The target is the [ribosomal protein uS5]-alanine N-acetyltransferase from Pseudomonas.

Target sequence: MSILTLEAERVRLIIPTERDVVRRRRFELENREHLRIWEPLREETFYTPETVRQRIRLNLQDFMAGASCCFSIVDKRTEAIIGCCNFSNIIRGSFLACHLGYSIAESHQGKGFMFEAARTGIDYMFTQRRLHRIMANYIPHNERSARLLKRLGFEREGYARAYLKINGVWEDHVLNALINPASSV

Starting minibinder sequence: KKIKDMTLEEKLKEFTKLAEELFRNKNDSGTRVDVFDLFEKYVEDVSDEEYDKILEVMYKVYKKYQ

Modelled complex:
């Protein structure tokens, strides 16, 4: 059982608990090479069961505090974790916004799973968390991210030089945002 | 006395009571951390089924006081 589950057609989004350590770790290990070029450099300890458990505990604490909604994507056919869809840095008041980060298993690329998951999570953040805007950024040559964000309705807002250190290198990012159509009222 | 000596039903009732008292006293971000810390003590060395039931109760308390 999960404390929050968002149902979509082929996937569900969950907030991981200690029960999910094994399948979360499996996703991370199986996809570490595929995702390496898009992520901060990871030490070997990042992938230990103990470290995965600690990250799950921290993310659960942040979720309960309203600071984040870091979803894992579950394939309904296999019950495997196949990705993440993380809404982080939730700040309310005059900001009412957060950041979206995501990843998908190599085996599930190009099949609409990431779009389905992201659309579901965005709808939750706008309707249930009542945020005004969601920001998402990508490395300029990440064509999959560019196409995904455009399809989700994100609009480009800018370009940030040396925005994040990805795989040991400070990478520029294209900056994008999506505005909640309901919150303009 | 000790949480480990409580039945599940006792843990659910006592956790809910204490968590709600914390929120009624002061409903801020520090209290949310304190309630999560309390949860961690109640799920120390419990079965997966008990963990899920206590987690569900904590989530209900958070929603009540959000």
């Amino acid at each position: 059982m999960s404390i929050l589950t968002l149902e979509a057609e082929r996937v569900r989004l969950i907030i991981p608990t200690e029960r999910d350590v094994v399948r979360r770790r499996r996703f991370e290990l199986e996809n570490r090479e595929h995702l390496r070029i898009w992520e901060p450099l990871r030490e070997e300890t990042f992938y230990t069961p103990e470290t995965v458990r600690q990250r799950i505990r921290l993310n659960l604490q942040d979720f309960m505090a309203g600071a984040s909604c870091c979803f894992s994507i579950v394939d309904k056919r296999t019950e495997a974790i196949i990705g993440c869809c993380n809404f982080s840095n939730i700040i309310r008041g005059s900001f009412l916004a957060c950041h979206l980060g995501y990843s998908i298993a190599e085996s599930h690329q190009g099949k609409g799973f990431m779009f389905e998951a992201a659309r579901t999570g965005i709808d939750y953040m706008f309707t249930q968390r009542r945020l005004h805007r969601i920001m998402a950024n990508y490395i300029p040559h990440n064509e999959r991210s560019a196409r995904l964000l455009k399809r989700l309705g994100f609009e480009r807002e800018g370009y940030a030089r040396a925005y994040l250190k990805i795989n040991g290198v400070w990478e520029d990012h294209v900056l994008n945002a999506l505005i909640n159509p309901a919150s303009s009222v | 006395k000790k949480i480990k000596d409580m039945t599940l039903e006792e843990k659910l009732k006592e956790f809910t009571k204490l968590a709600e008292e914390l929120f009624r006293n002061k409903n801020d971000s520090g209290t949310r951390v304190d309630v999560f810390d309390l949860f961690e003590k109640y799920v120390e060395d419990v079965s997966d089924e008990e963990y899920d039931k206590i987690l569900e109760v904590m989530y209900k308390v958070y929603k009540k006081y959000q």

All structures and binding outcomes described here are computed predictions, and none comes from an assay.

## Variant 1: positions 40 and 51

With isoleucine in place of Glu40 in the binder's second helix and aspartate in place of Tyr51 in its third, the variant is expected to be a weaker binder than the starting design. Neither sequence can be placed reliably on the target, so there are no contacts to explain the difference. Both changes are dropped.

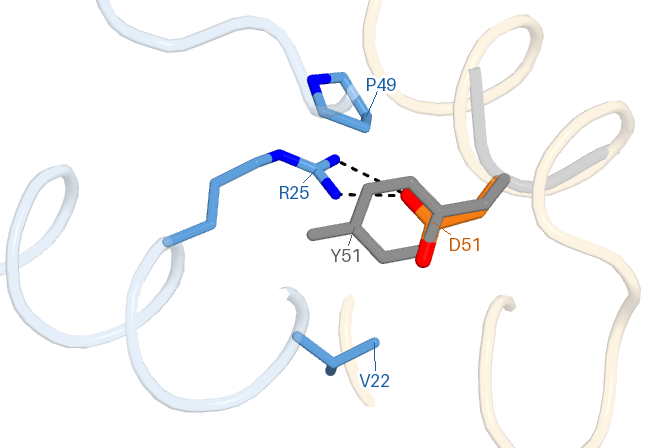
Aspartate (orange) in place of Tyr51 (gray), with target Val22, Arg25 and Pro49 (blue) and the old binder overlaid on the new pose. Here and below, any dashes link polar atoms that lie close in one sampled model; the discussion ignores those that don't recur across predictions.

## Variant 2: position 52

Methionine in place of Asp52, in the binder's third helix, is predicted to strengthen binding greatly. The binder now takes a defined position, with Met52 resting against Met1 and Ser2 at the start of the target chain. A flexible, nonpolar side chain probably suits the target's methionine better than a short, charged one. This becomes the best design so far.

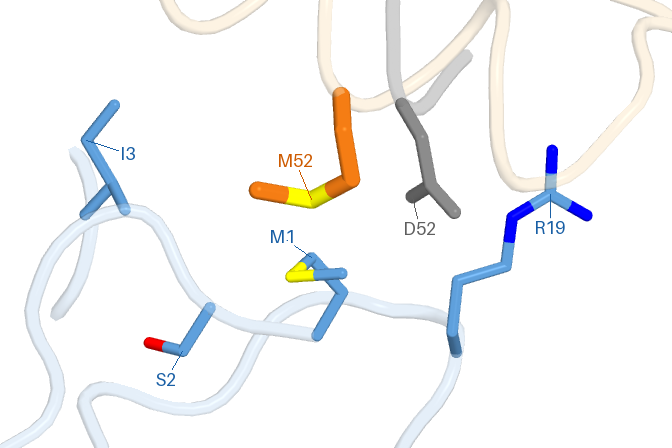
Methionine in place of Asp52, with target Met1, Ser2, Ile3 and Arg19.

## Variant 3: position 62

Phenylalanine in place of Tyr62, also in the third helix, sends computed binding sharply down. The tyrosine lies against target Met64, whereas the variant has no dependable placement. Only a hydroxyl is removed, and that nonpolar contact does not explain why it matters so much. Tyr62 stays.

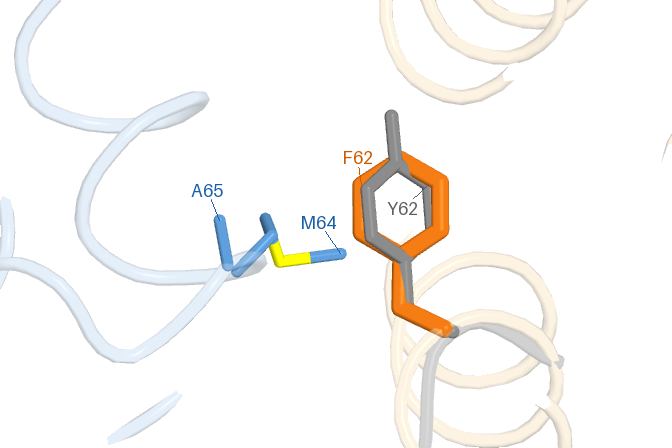
Phenylalanine in place of Tyr62, overlaid on the earlier pose beside target Met64 and Ala65.

## Variant 4: position 46

With proline in place of Val46, in the loop between the binder's second and third helices, the design is less likely to bind, by the model. Proline keeps the backbone hydrogen bond to target Arg19 and adds contact with target Glu18, but its neighbors rearrange. Binder Asp48 trades its salt bridge with Arg19 for a backbone hydrogen bond, and binder Tyr51 trades packing against Glu18 for a hydrogen bond to that residue's backbone. Binder Glu40 also comes close to the like-charged Glu18. The lost salt bridge and the repulsion may outweigh the gains, and Val46 is retained.

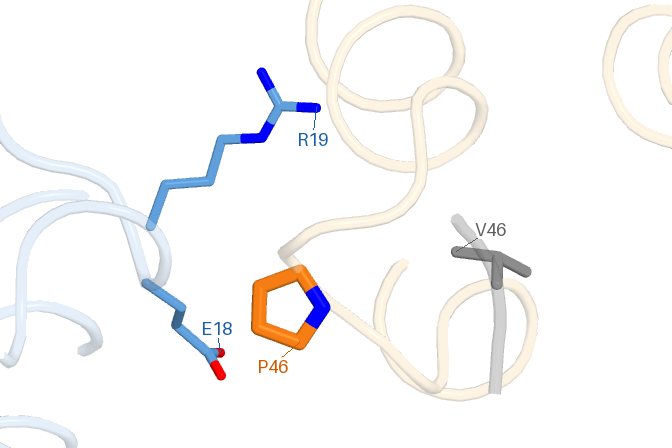
Proline in place of Val46, with target Glu18 and Arg19 and the old binder overlaid on the new pose.

## Variant 5: position 51

Glutamine in place of the binder's Tyr51 is predicted to weaken binding greatly. The tyrosine covers target Thr17, Glu18 and Arg19, and without it the model cannot settle on a binding position. A broad ring can lie along the carbon portions of these polar residues, which the narrower glutamine probably cannot match. Tyr51 is kept.

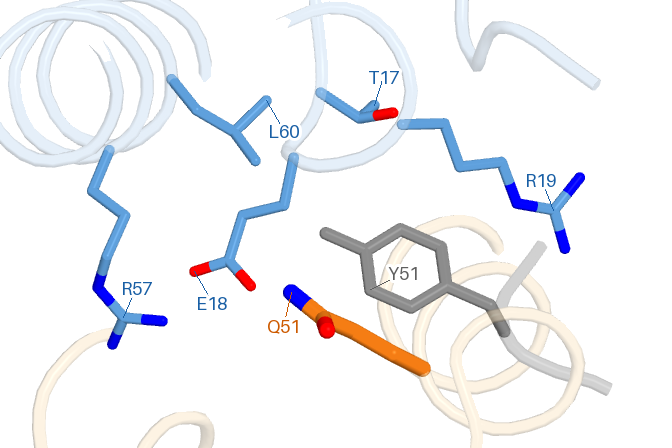
Glutamine in place of Tyr51, with target Thr17, Glu18, Arg19, Arg57 and Leu60.

## Variant 6: positions 52 and 66

Aspartate in place of Met52, together with arginine in place of the binder's last residue, Gln66, is expected to give a much weaker binder. Met52 had contacted target Met1 and Ser2, while Gln66 only grazed target Met64 and Ala65. The pose is now uncertain, as in the starting design. Restoring Asp52 is enough to account for this, so little is learned about Arg66 except that it does not compensate. Neither change is kept.

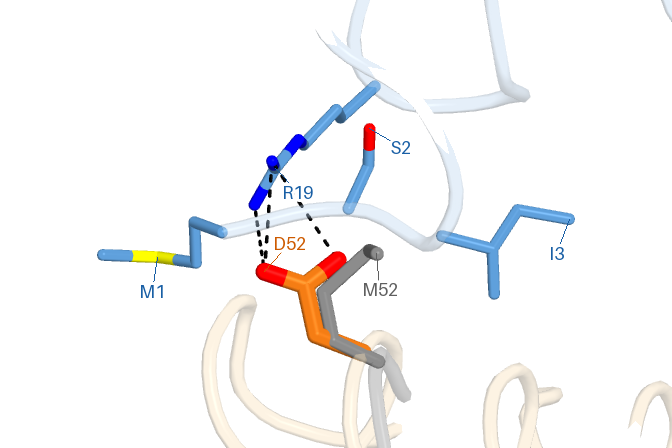
Aspartate in place of Met52, with target Met1, Ser2, Ile3 and Arg19.

## Variant 7: position 66

With tryptophan in place of the binder's Gln66, computed binding goes down steeply. Light contact with target Met64 and Ala65 gives way to an unreliable placement of the whole binder. The bulky ring may fit poorly at the end of this target helix, though so faint an original contact explains little. Gln66 remains.

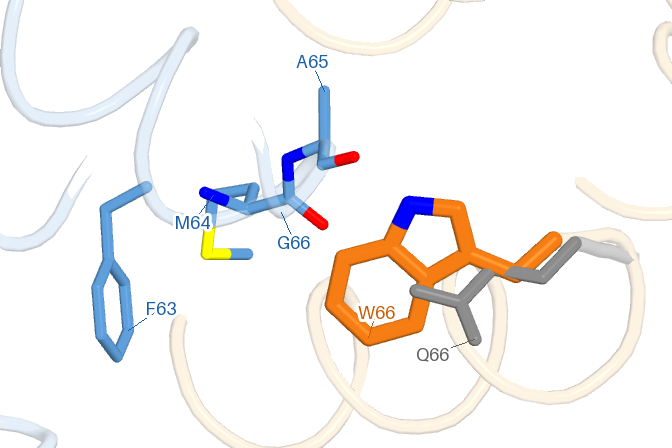
Tryptophan in place of Gln66, overlaid on the earlier pose beside target Phe63, Met64, Ala65 and Gly66.

## Variant 8: positions 46 and 62

A binder with alanine in place of Val46 and phenylalanine in place of Tyr62 is far less likely to bind, by the model. Val46 had made a backbone hydrogen bond to target Arg19 and Tyr62 had met target Met64, but the variant has no well-defined pose. Phe62 alone causes a large drop in variant 3, so the effect of Ala46 cannot be judged. Both changes are discarded.

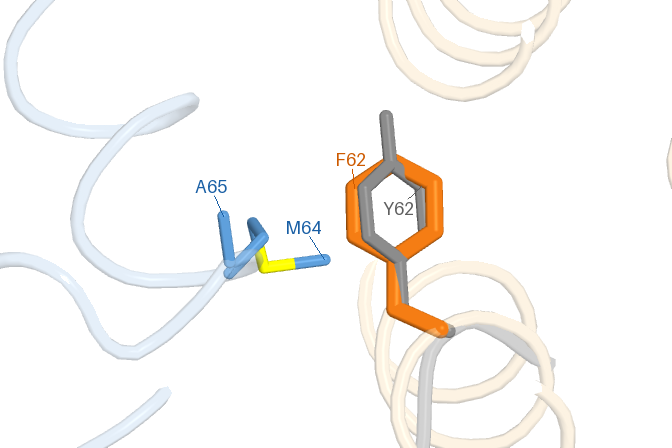
Phenylalanine in place of Tyr62, overlaid on the earlier pose near target Met64 and Ala65.

## Variant 9: position 36

Tyrosine in place of Phe36, in the binder's second helix, is predicted to weaken binding severely. The phenylalanine sits against Arg57, Leu60 and Gln61 on a target helix, and the tyrosine variant cannot be positioned with confidence. The added hydroxyl may lack room or a hydrogen-bond partner there. Phe36 stays.

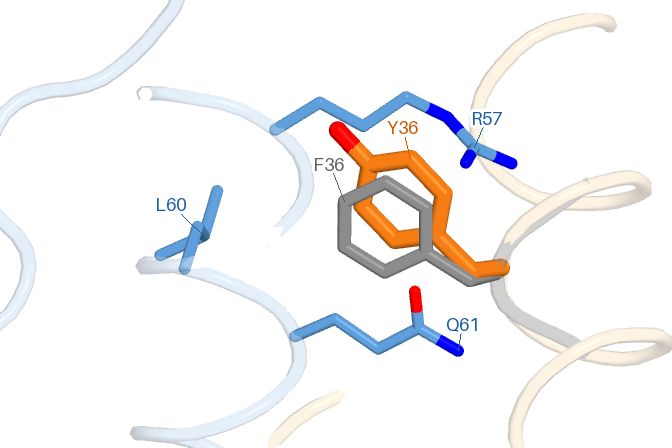
Tyrosine in place of Phe36, overlaid on the earlier pose with target Arg57, Leu60 and Gln61.

## Variant 10: position 32

Glutamine in place of Arg32, in the binder's second helix, makes computed binding go up. The arginine only brushes target Ala65, whereas glutamine packs against it. A shorter, uncharged side chain plausibly settles more easily beside alanine, which offers no partner for a positive charge. Gln32 joins Met52 in the best design so far.

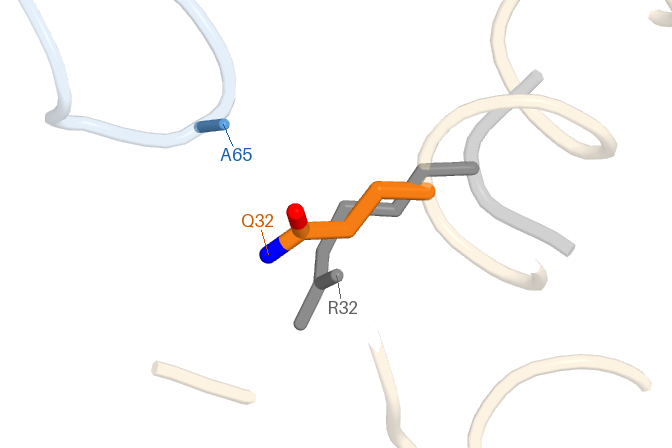
Glutamine in place of Arg32, with target Ala65.

## Variant 11: position 62

Phenylalanine in place of Tyr62, now in the binder carrying Gln32, is predicted to weaken binding. Here the tyrosine reaches both Met64 and Ala65 of the target, while phenylalanine reaches only Met64. The pose survives this time, and binder Ser47 gains a backbone hydrogen bond to target Arg19. Tyrosine's extra reach may contribute to its advantage in both backgrounds, and it is retained.

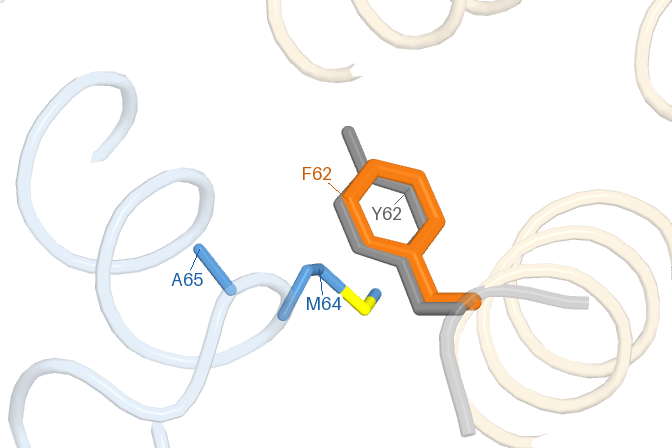
Phenylalanine in place of Tyr62, with target Met64 and Ala65.

## Variant 12: position 40

With leucine in place of Glu40, the design is expected to be a much weaker binder. The glutamate both packs against target Arg57 and forms a salt bridge with it. Leucine cannot pair with that charge, which may be why this variant finds no reliable position. The best design so far keeps Glu40.

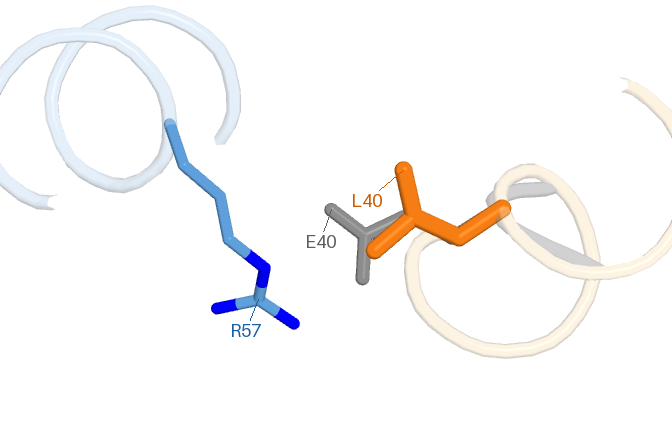
Leucine in place of Glu40, overlaid on the earlier pose beside target Arg57.

## Variant 13: position 40

Tyrosine in place of the binder's Glu40 lowers computed binding by a wide margin. The ring still lies against target Arg57, but the salt bridge is gone and the binder shifts. Binder Phe36 loses its packing with Arg57, binder Asp37 its salt bridge with Arg57, and binder Glu56 its contact with target Ile3. The larger side chain appears to disturb the fit well beyond its own position, and it is not adopted.

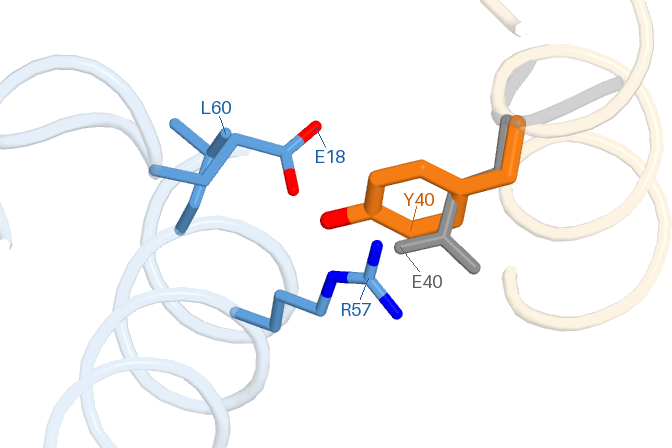
Tyrosine in place of Glu40, with target Glu18, Arg57 and Leu60.

## Variant 14: positions 40 and 58

Leucine in place of Glu40, combined with alanine in place of Met58 in the binder's third helix, is predicted to strengthen binding. Leu40 packs against target Arg57, although the salt bridges to that arginine from binder Glu40 and Asp37 are both lost. Ala58 only skims target Met64, which the methionine had contacted fully.

These losses do not explain the gain, but they show that the salt bridges are dispensable in the model. Ala58 is the only difference from variant 12, so it turns Leu40 from a liability into part of a favorable pair, perhaps by letting the binder's helices settle differently. Its effect without Leu40 is unknown. Both changes enter the best design so far.

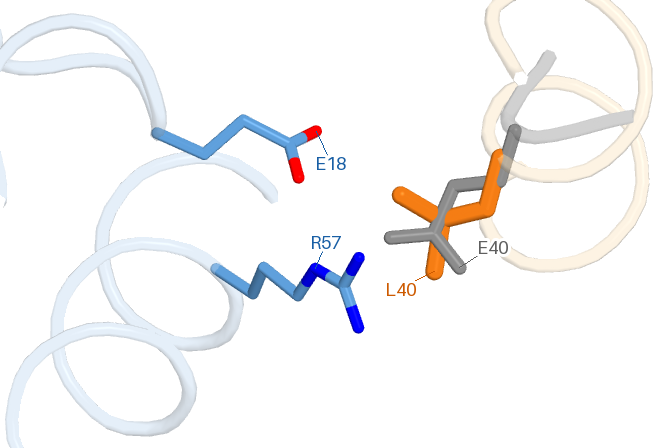
Leucine in place of Glu40, with target Glu18 and Arg57.

## Variant 15: position 39

With glutamate in place of Phe39, in the second helix, the binder is much less likely to bind, by the model. The phenylalanine makes only marginal contact with target Leu60, yet the variant's placement becomes uncertain. The ring may mainly support the binder's own packing, a role that a charged side chain would fill poorly. Phe39 is kept.

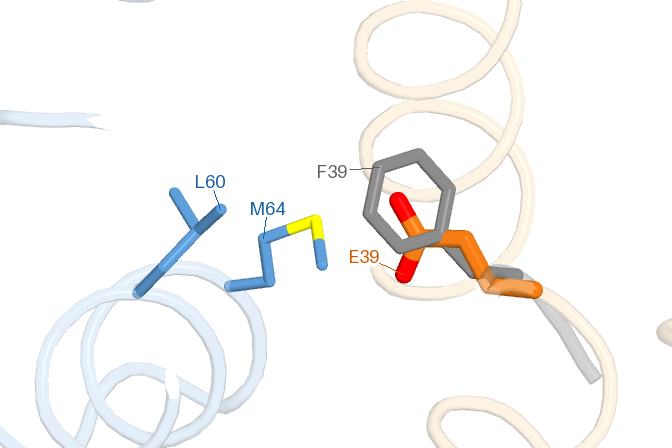
Glutamate in place of Phe39, overlaid on the earlier pose with target Leu60 and Met64.

## Variant 16: positions 36 and 66

Asparagine in place of Phe36 and valine in place of Gln66 together are expected to make a far weaker binder. In the best design so far, Phe36 spans target Arg57, Leu60, Gln61 and Met64, and Gln66 hydrogen-bonds to the backbone of target Met64 and Ala65. The variant has no dependable pose. Asparagine offers little nonpolar surface and valine's side chain cannot hydrogen-bond, so either could be responsible. Neither is carried forward.

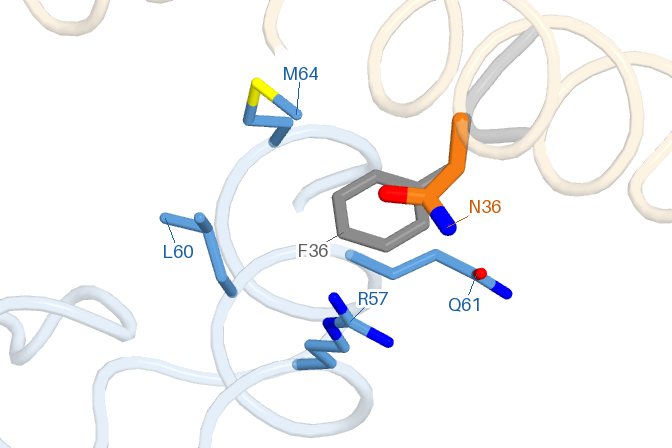
Asparagine in place of Phe36, overlaid on the earlier pose with target Arg57, Leu60, Gln61 and Met64.

## Variant 17: position 39

Leucine in place of the binder's Phe39 is predicted to weaken binding greatly. A faint contact with target Leu60 is exchanged for a faint one with target Met64. Binder Met52 gains contact with target Ile3, but binder Phe36 and Leu55 both lose their packing against Met64. Together with variant 15, this suggests that the full ring holds neighboring side chains in position and that nonpolar character alone is insufficient. Phe39 stays.

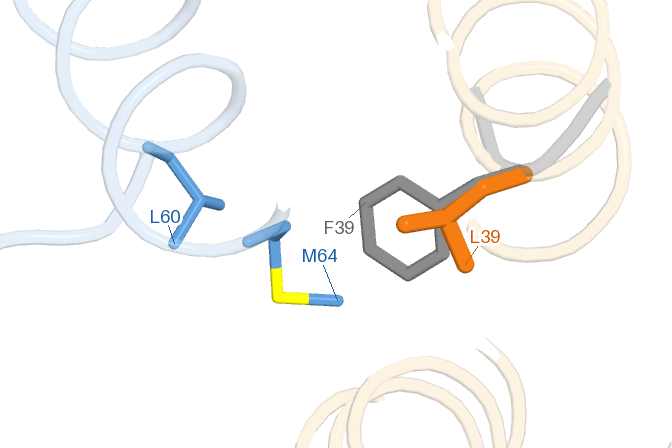
Leucine in place of Phe39, with target Leu60 and Met64.

## Variant 18: position 40

With tyrosine in place of the binder's Leu40, computed binding goes down. Tyrosine keeps the contact with target Arg57 and adds both packing and a hydrogen bond with target Glu18. The added contacts do not account for the decline, though the ring's bulk may carry a cost, as it seems to in variant 13. Leu40 is retained.

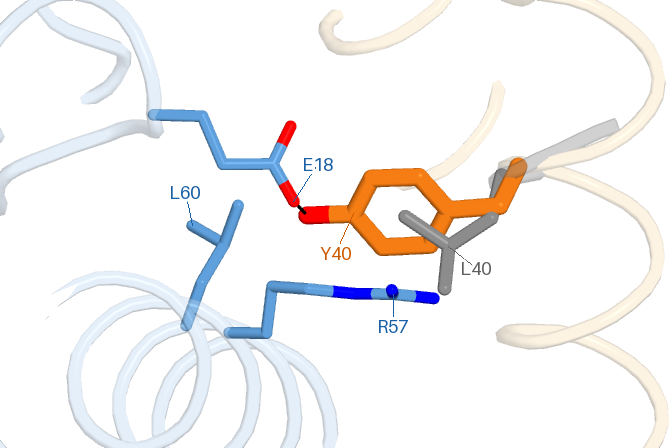
Tyrosine in place of Leu40, with target Glu18, Arg57 and Leu60.

## The resulting design

The best design overall is variant 14, with glutamine in place of Arg32, leucine in place of Glu40, methionine in place of Asp52 and alanine in place of Met58. It is expected to be a much stronger binder than the starting design, and its interface is modelled with confidence.

Final sequence: KKIKDMTLEEKLKEFTKLAEELFRNKNDSGTQVDVFDLFLKYVEDVSDEEYMKILEVAYKVYKKYQ

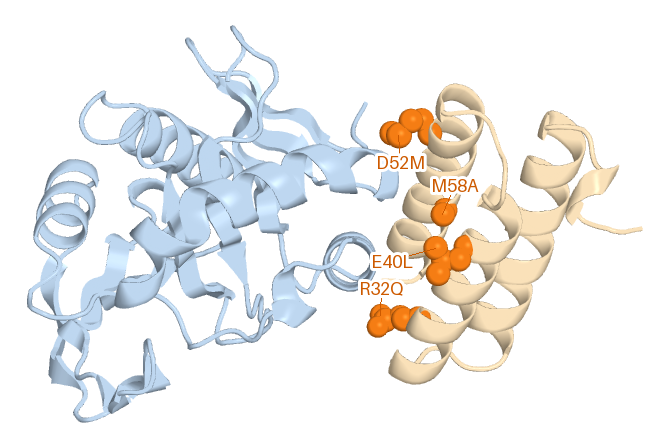
The final complex, with the target in pale blue, the binder in pale orange and the side chains that differ from the start as orange spheres.

## What the predictions favor

Along the target helix from Arg57 to Ala65, the predictions favor aromatic and nonpolar packing. Binder Phe36 covers target Arg57, Leu60, Gln61 and Met64, with Phe39 apparently supporting it, and binder Tyr62 covers target Met64 and Ala65. Binder Leu55 and Tyr59, neither of which is varied, link target Ile3 to this helix, and Tyr59 also hydrogen-bonds to target Arg129. At the helix end, glutamine suits binder position 32 for packing and position 66 for hydrogen bonds to the target backbone.

At the start of the target chain, the model prefers methionine to aspartate at binder position 52, with binder Glu56 lying against target Ile3. Target Thr17 to Arg19 is best served by the ring of binder Tyr51, backbone hydrogen bonds from binder Val46 and Ser47, and a salt bridge from binder Asp48. Beside target Arg57, leucine at binder position 40 is favored when paired with Ala58, while glutamate does better if Met58 remains.

The predictions argue against proline at binder position 46, tyrosine at 40, tryptophan at 66 and loss of the ring at 39 or 51. Even exchanging phenylalanine and tyrosine at 36 or 62 lowers computed binding, so these aromatic positions appear to need a precise fit.